Side-chain replacements in a minibinder against a bacterial GFA family protein

The target is a bacterial GFA family protein with this sequence: MATFQEIKGSCFCGANQFAITEPAVDTHHCHCSICRRLQGAAFVTLSIFPKSGFGWTKGGDLQRFSSSDQVHRNRCKNCGSPLTINLDALPDLVAISRACIDPAADTGHPDETLRHAFWPDRVPWLELNDNVRKAAGFDK

The starting binder has this sequence: NRLKEGQVIVAEFLEELKEIVELADTANADEIEEYEKAAAKMDKTLNKLAEEAKAVEENFDDKLALLMMIFKAMDLITEIRMKLERAKQ

Modelled complex:
Amino acid sequence: MATFQEIKGSCFCGANQFAITEPAVDTHHCHCSICRRLQGAAFVTLSIFPKSGFGWTKGGDLQRFSSSDQVHRNRCKNCGSPLTINLDALPDLVAISRACIDPAADTGHPDETLRHAFWPDRVPWLELNDNVRKAAGFDK
Amino acid sequence: NRLKEGQVIVAEFLEELKEIVELADTANADEIEEYEKAAAKMDKTLNKLAEEAKAVEENFDDKLALLMMIFKAMDLITEIRMKLERAKQ
């Protein structure tokens, strides 16, 4: 049986570095307005991993902003890279900014469940003509 | 399925919350009171749905979808409350 290959990531400045040893349980492109505003982007790609396979190899003391009682968004204190999101109702999972994981890494989640989530919230000034499914909500 | 039924409820909440977000910056005193009460009522239901979903041990994809929609709705409630507080000033 093939084993999951360890993947790595970091913030822009390298003060925070991490490794992941278990495959993602989800990856999606989020178009919701809160993700767009909090990360300064047209949309945000997030990969969700079991915490049991996630570890800081350097740093890990992040600046936290809680967008609600359930959602805690963490960024590098030095360079501002958004790194992780913790979800109180899903305490064994961590969502990671895909852009901070090595771009060539295989996160291990099946490509057929990838989708543009909350697609109706997308910005009107970016045209996307990929073959990835566009979902009204989060559903896979 | 109970998880998919929850998703329908939260989708309806998301539509209502998005409408309130658009109106909150220009709300008058009566509208502020109305929107605060609506947000509080939906927040109470969202917390109940989150606790019920957390207890479900099967159908991981449906559970994840429901909880992520709930989190989105809770973030919108935070945005609404911030906008309504500004409108009071």

Every structure and binding outcome described here comes from computation, and none from experimental measurement.

1. The first variant is A50M/L76D, in the binder's second and third helices respectively. Ala50 has no steady target contact, and Leu76 only grazes the target's Ile34. Predicted binding improves, and both replacements are kept. Met50 reaches the target's Gln70 and Ala89, while Asp76 lies near the like charge of its Asp121. The added packing plausibly outweighs that repulsion, although neither replacement is tested alone.

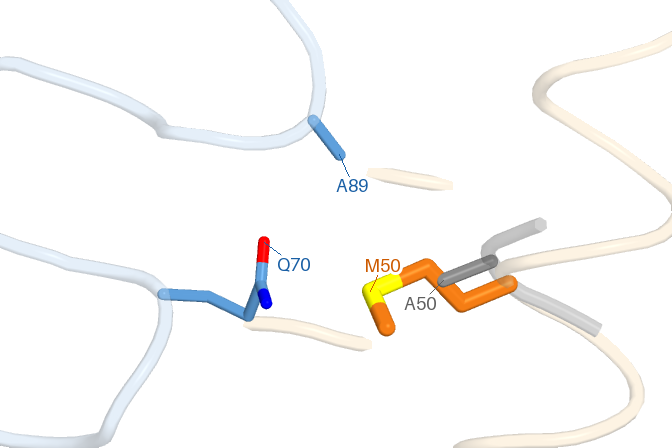
A50M is shown beside the target's Gln70 and Ala89, with the old side chain gray, the new one orange and target residues blue. Each close-up shows one of several predicted models, with close polar atoms joined by dashes; the description keeps to bonds found in a majority of the models.

2. K54V/D76L replaces a second-helix lysine resting on the target's Ala89 and returns position 76 from aspartate, near the target's Asp121, to leucine. The variant's predicted binding outperforms the best design so far, and both replacements carry forward. Val54 makes only light contact with Ala89, and Leu76 packs against the target's Ile34. The binder's Lys18 also regains a salt bridge to Asp121 that the first variant lost. Relief of charge repulsion may contribute.

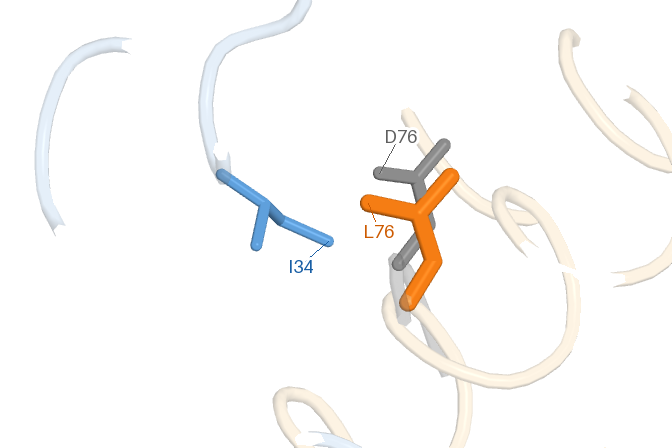
D76L is shown with the target's Ile34.

3. A65Y/F71Y alters two third-helix residues: Ala65 touches the target's Phe138, and Phe71 lies against its Gln70, Val71, Leu87, Ala89 and Leu90. With these replacements, affinity will probably fall sharply, so neither is kept. Tyr65 reaches the target's Phe138 and Asp139, while Tyr71 hydrogen-bonds to the Ala89 backbone but loses Leu90. A hydroxyl may suit this largely nonpolar patch poorly, or the bulk at 65 may disturb the fit.

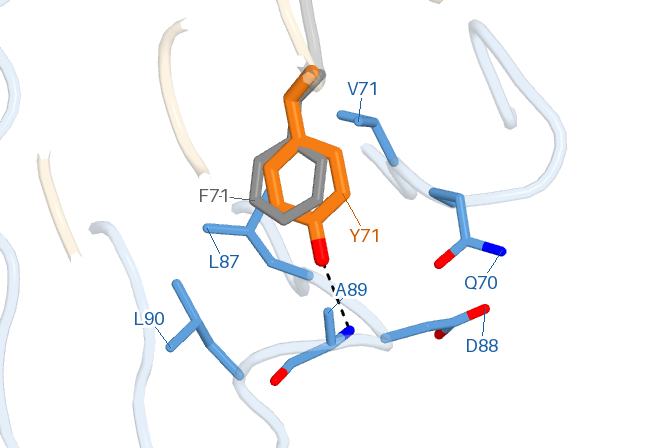
F71Y is shown among the target's Gln70, Val71, Leu87, Ala89 and Leu90.

4. D75M replaces a third-helix aspartate that packs against the target's Ile34, Ser67 and Val71, hydrogen-bonds to its Ser67 and Ser68, and forms a salt bridge with its Arg73. Assessed by prediction, the binder falls far short of the best design so far. Met75 keeps the packing but none of the polar bonds. This single replacement suggests that the site needs a carboxylate to satisfy its hydroxyls and positive charge.

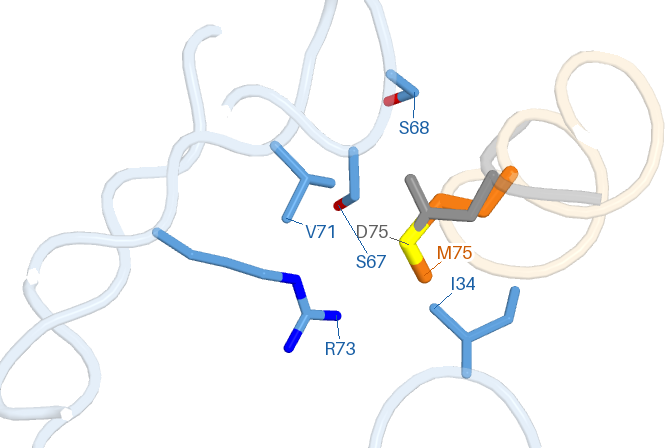
D75M is shown with the target's Ile34, Ser67, Ser68, Val71 and Arg73.

5. F60L/E79V acts near opposite ends of the third helix, where Phe60 covers the target's Val25 and Leu93 and Glu79 pairs with its Arg37. If both are introduced, the predicted verdict is little change, and the best design so far stands. Leu60 retains only Val25, and Val79 has no steady contact. The lost interactions seem dispensable, although the binder's Lys83 also ceases to sit near Arg37, perhaps a compensation.

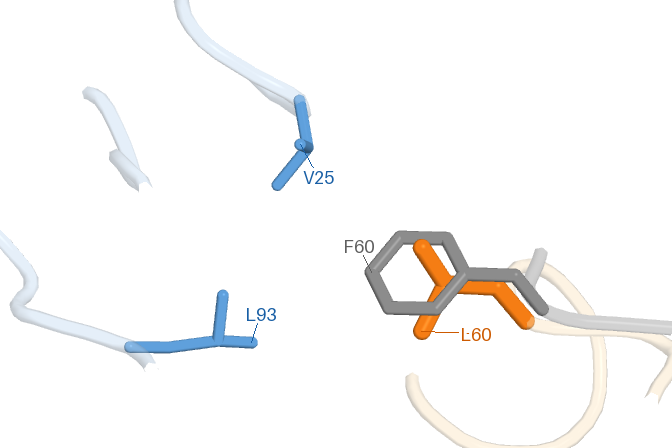
F60L is shown with the target's Val25 and Leu93.

6. L64I/D75N changes Leu64, which lies against the target's Asp26, Ile48 and Phe138, together with Asp75, the partner of its two serines and Arg73. Modelled binding worsens greatly, and the variant is set aside. Ile64 touches only Phe138. Asn75 still hydrogen-bonds to Ser67 but loses Ser68 and the salt bridge. A neutral amide is probably a poor substitute for the carboxylate, though reduced packing at 64 could also matter.

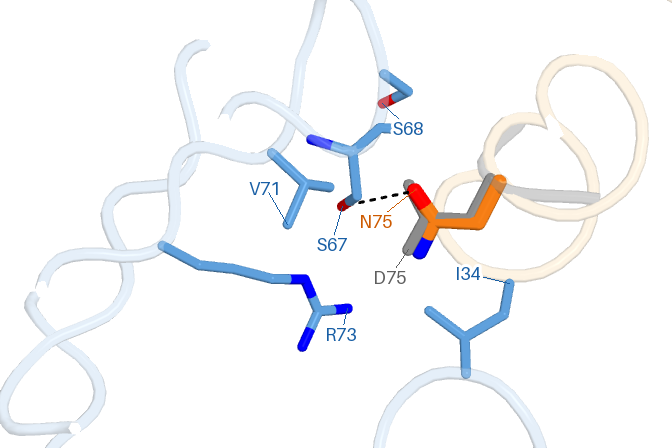
D75N is shown with the target's Ile34, Ser67, Ser68, Val71 and Arg73.

7. D75W/L76F puts aromatic rings in place of Asp75, in the serine and arginine site, and Leu76, on the target's Ile34. The variant's predicted binding badly underperforms the best design so far. No reliable bound arrangement emerges, so new contacts cannot be assigned. Loss of the carboxylate and crowding by adjacent rings are both possible causes.

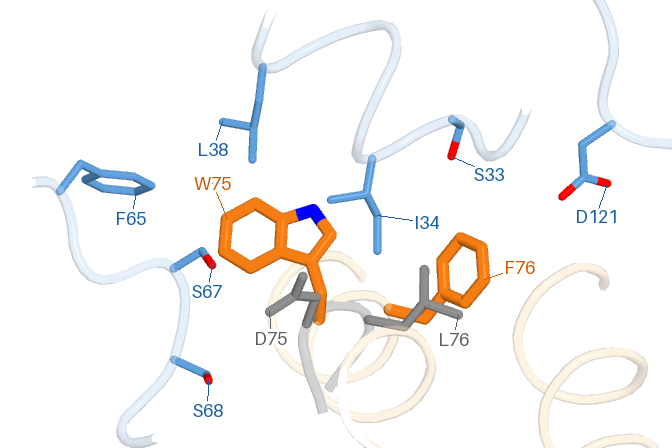
D75W/L76F is shown near the target's Ile34, Ser67, Ser68 and Asp121.

8. M50H/E79W replaces Met50, which touches the target's Gln70 and Ala89, and Glu79, paired with its Arg37. In this event, affinity is expected to drop steeply, and neither replacement is kept. His50 retains only Ala89, Trp79 lies against the target's Ile34 and Arg37, and the binder's Phe71 loses the target's Leu90. Since variant 5 tolerates losing the same salt bridge, tryptophan's bulk or poorer packing at 50 is the likelier cause.

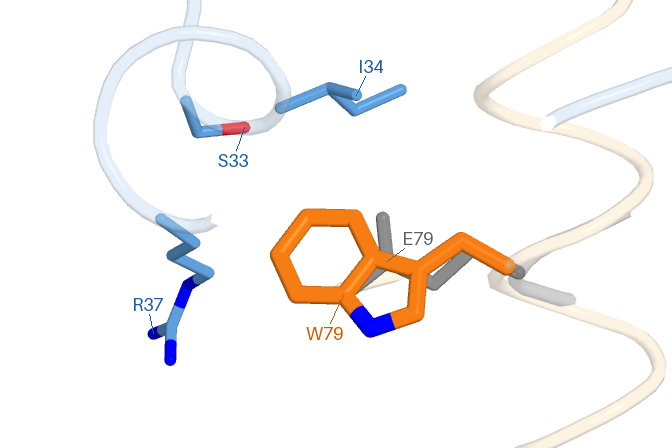
E79W is shown with the target's Ser33, Ile34 and Arg37.

9. K72Y replaces a third-helix lysine that packs against the target's Cys32 and Phe118 and forms a salt bridge with its Asp121. In the computed assessment, the binder outperforms the best design so far, and Tyr72 carries forward. It packs against the target's Cys32, Ile34, Phe118 and Asp121 and hydrogen-bonds to Asp121 and to Ser33, including that serine's backbone. A rigid ring with a polar tip appears to suit this mixed surface, more than repaying the lost salt bridge.

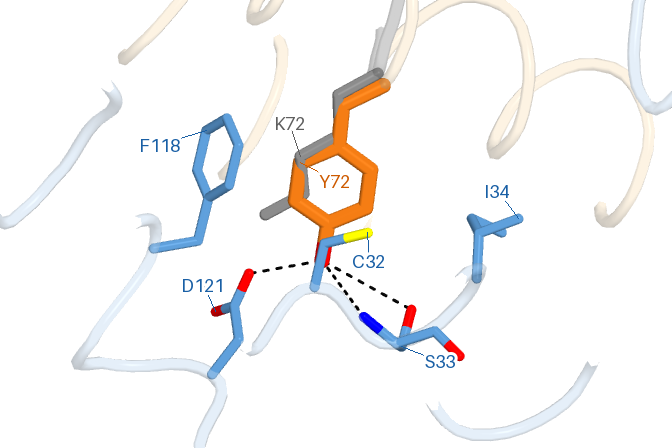
K72Y is shown with the target's Cys32, Ser33, Ile34, Phe118 and Asp121.

10. A65Y/D75L enlarges Ala65, beside the target's Phe138, and makes position 75 nonpolar where it meets the target's Ser67, Ser68 and Arg73. If these are introduced, the predicted verdict is severe impairment, and both are dropped. The model finds no dependable placement for the binder. Leucine cannot supply aspartate's polar bonds, which may be explanation enough; the part played by Tyr65 is unresolved.

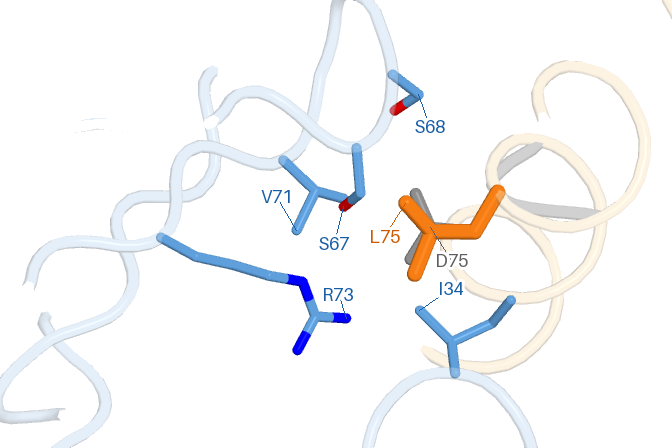
D75L, laid onto the earlier design's pose, is shown with the target's Ile34, Ser67, Ser68, Val71 and Arg73.

11. F60W/M74F enlarges Phe60, on the target's Val25 and Leu93, and Met74, on its Gln70. Predicted binding holds roughly level, and the best design so far is unchanged. Trp60 keeps Leu93 but not Val25, and Phe74 still meets Gln70. Both positions seem to accept larger rings without gaining new partners.

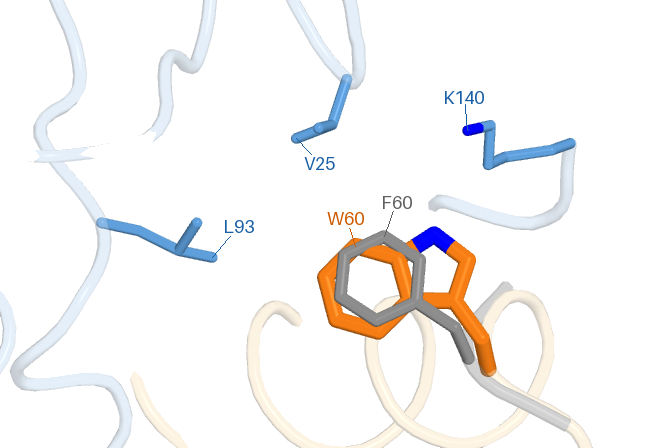
F60W is shown with the target's Val25, Leu93 and Lys140.

12. L14Y/M74I changes first-helix Leu14, which just brushes the target's Phe118, and Met74, which rests on its Gln70. The variant's modelled binding trails the best design so far by a wide margin. Tyr14 packs against Phe118 and hydrogen-bonds to the target's Asp121, while Ile74 loses Gln70 and merely grazes the target's Ser68. Farther away, the binder's Phe60 and Leu64 lose contacts. Either replacement may shift the binder's seating at a cost that the new hydrogen bond cannot repay.

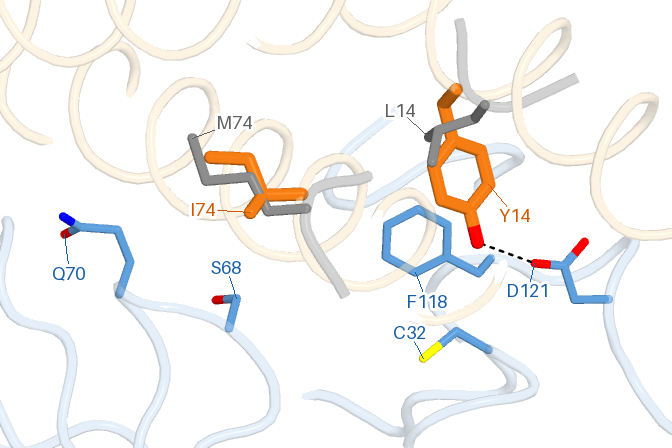
L14Y/M74I is shown with the target's Cys32, Ser68, Gln70, Phe118 and Asp121.

13. L64K/D75N puts a charge at Leu64, which touches the target's Asp26, Ile48 and Phe138, and removes the charge facing its Arg73. With this pair, affinity will probably decrease greatly, so neither is retained. Lys64 forms a salt bridge with Asp26 but loses Ile48, and Asn75 again lacks the bonds to the target's Ser68 and Arg73. The new charge pair apparently cannot offset these losses.

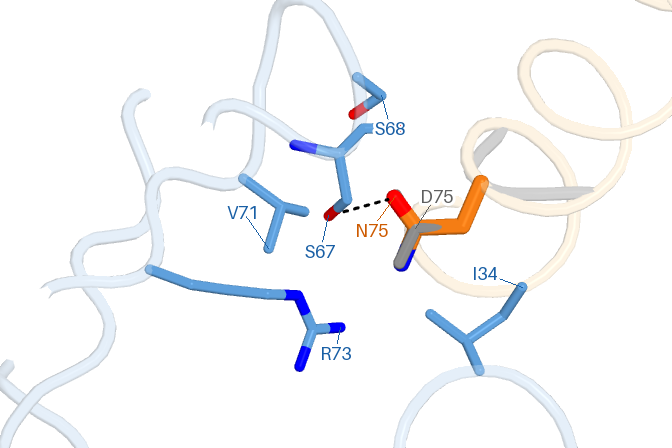
D75N is shown with the target's Ile34, Ser67, Ser68, Val71 and Arg73.

14. E22K/M68F reverses the charge of first-helix Glu22, which has no steady target contact, and replaces third-helix Met68, which touches the target's Phe138. Assessed computationally, the binder performs much like the best design so far, which stays in place. Lys22 likewise finds no partner. Phe68 adds the target's Ile48, Leu87 and Leu90, while the binder's Leu64 loses Ile48. The contacts do not readily explain why this wider packing brings no gain.

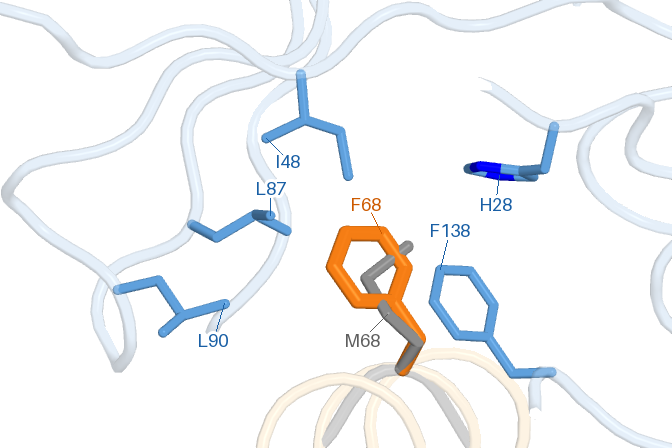
M68F is shown with the target's His28, Ile48, Leu87, Leu90 and Phe138.

15. Y72W/D75L replaces Tyr72, hydrogen-bonded to the target's Ser33 and Asp121, and Asp75, bonded to its Ser67, Ser68 and Arg73. If both are introduced, the computed verdict is heavy impairment, and the variant is discarded. No trustworthy complex is obtained. Two polar networks are probably disrupted at once, so tryptophan cannot be judged separately.

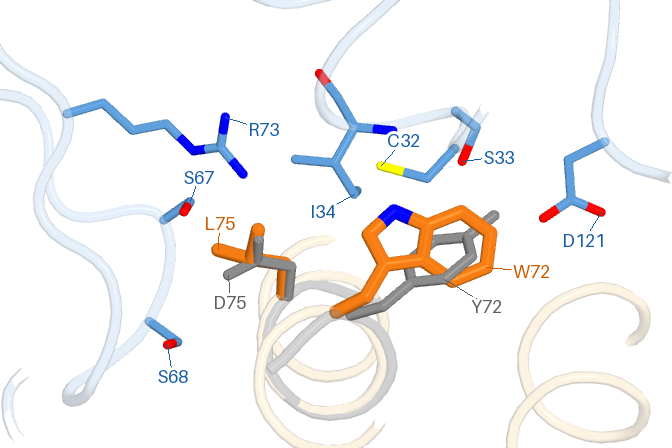
Y72W/D75L, laid onto the earlier design's pose, is shown with the target's Ser33, Ser67, Ser68, Arg73 and Asp121.

16. D75L alone replaces the aspartate facing the target's Ile34, Ser67, Ser68 and Arg73. Predicted binding worsens greatly, again without a reliable bound arrangement, and Asp75 stays. Leucine here is thus sufficient to account for the outcomes of variants 10 and 15, probably because it leaves the site's polar groups without a partner.

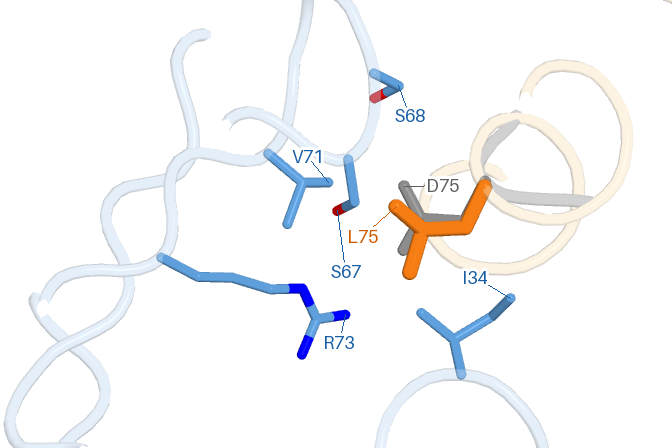
D75L, laid onto the earlier design's pose, is shown with the target's Ile34, Ser67, Ser68, Val71 and Arg73.

The best design overall is variant 9, which carries A50M/K54V/K72Y. Its interface is confidently modelled, and it is predicted to bind far better than the starting design.

Its sequence is: NRLKEGQVIVAEFLEELKEIVELADTANADEIEEYEKAAAKMDKTLNKLMEEAVAVEENFDDKLALLMMIFYAMDLITEIRMKLERAKQ

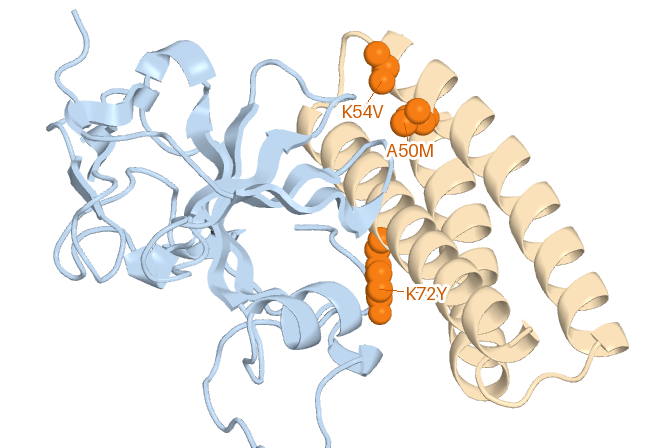
The final complex is shown with the target pale blue, the binder pale orange and the side chains that differ from the start as orange spheres.

The predictions favor an interface carried by the binder's third helix. Position 75 calls for aspartate, facing the target's Ser67, Ser68 and Arg73; every variant that replaces it fares far worse. Position 72 favors tyrosine, which combines packing with hydrogen bonds to the target's Ser33 and Asp121. On less direct evidence, the binder does well to keep Phe71 against the target's Leu87 and Leu90, Leu64 against its Ile48 and Phe138, and Met50 and Val54 near its Ala89.

Binder positions 60 and 68 appear to tolerate other hydrophobic side chains, and 74 accepts methionine or phenylalanine. The predictions argue chiefly against a neutral or nonpolar residue at 75 and, more tentatively, against a negative charge at 76 or added bulk at 14, 65 and 79. Extra contacts alone are no assurance of better predicted binding.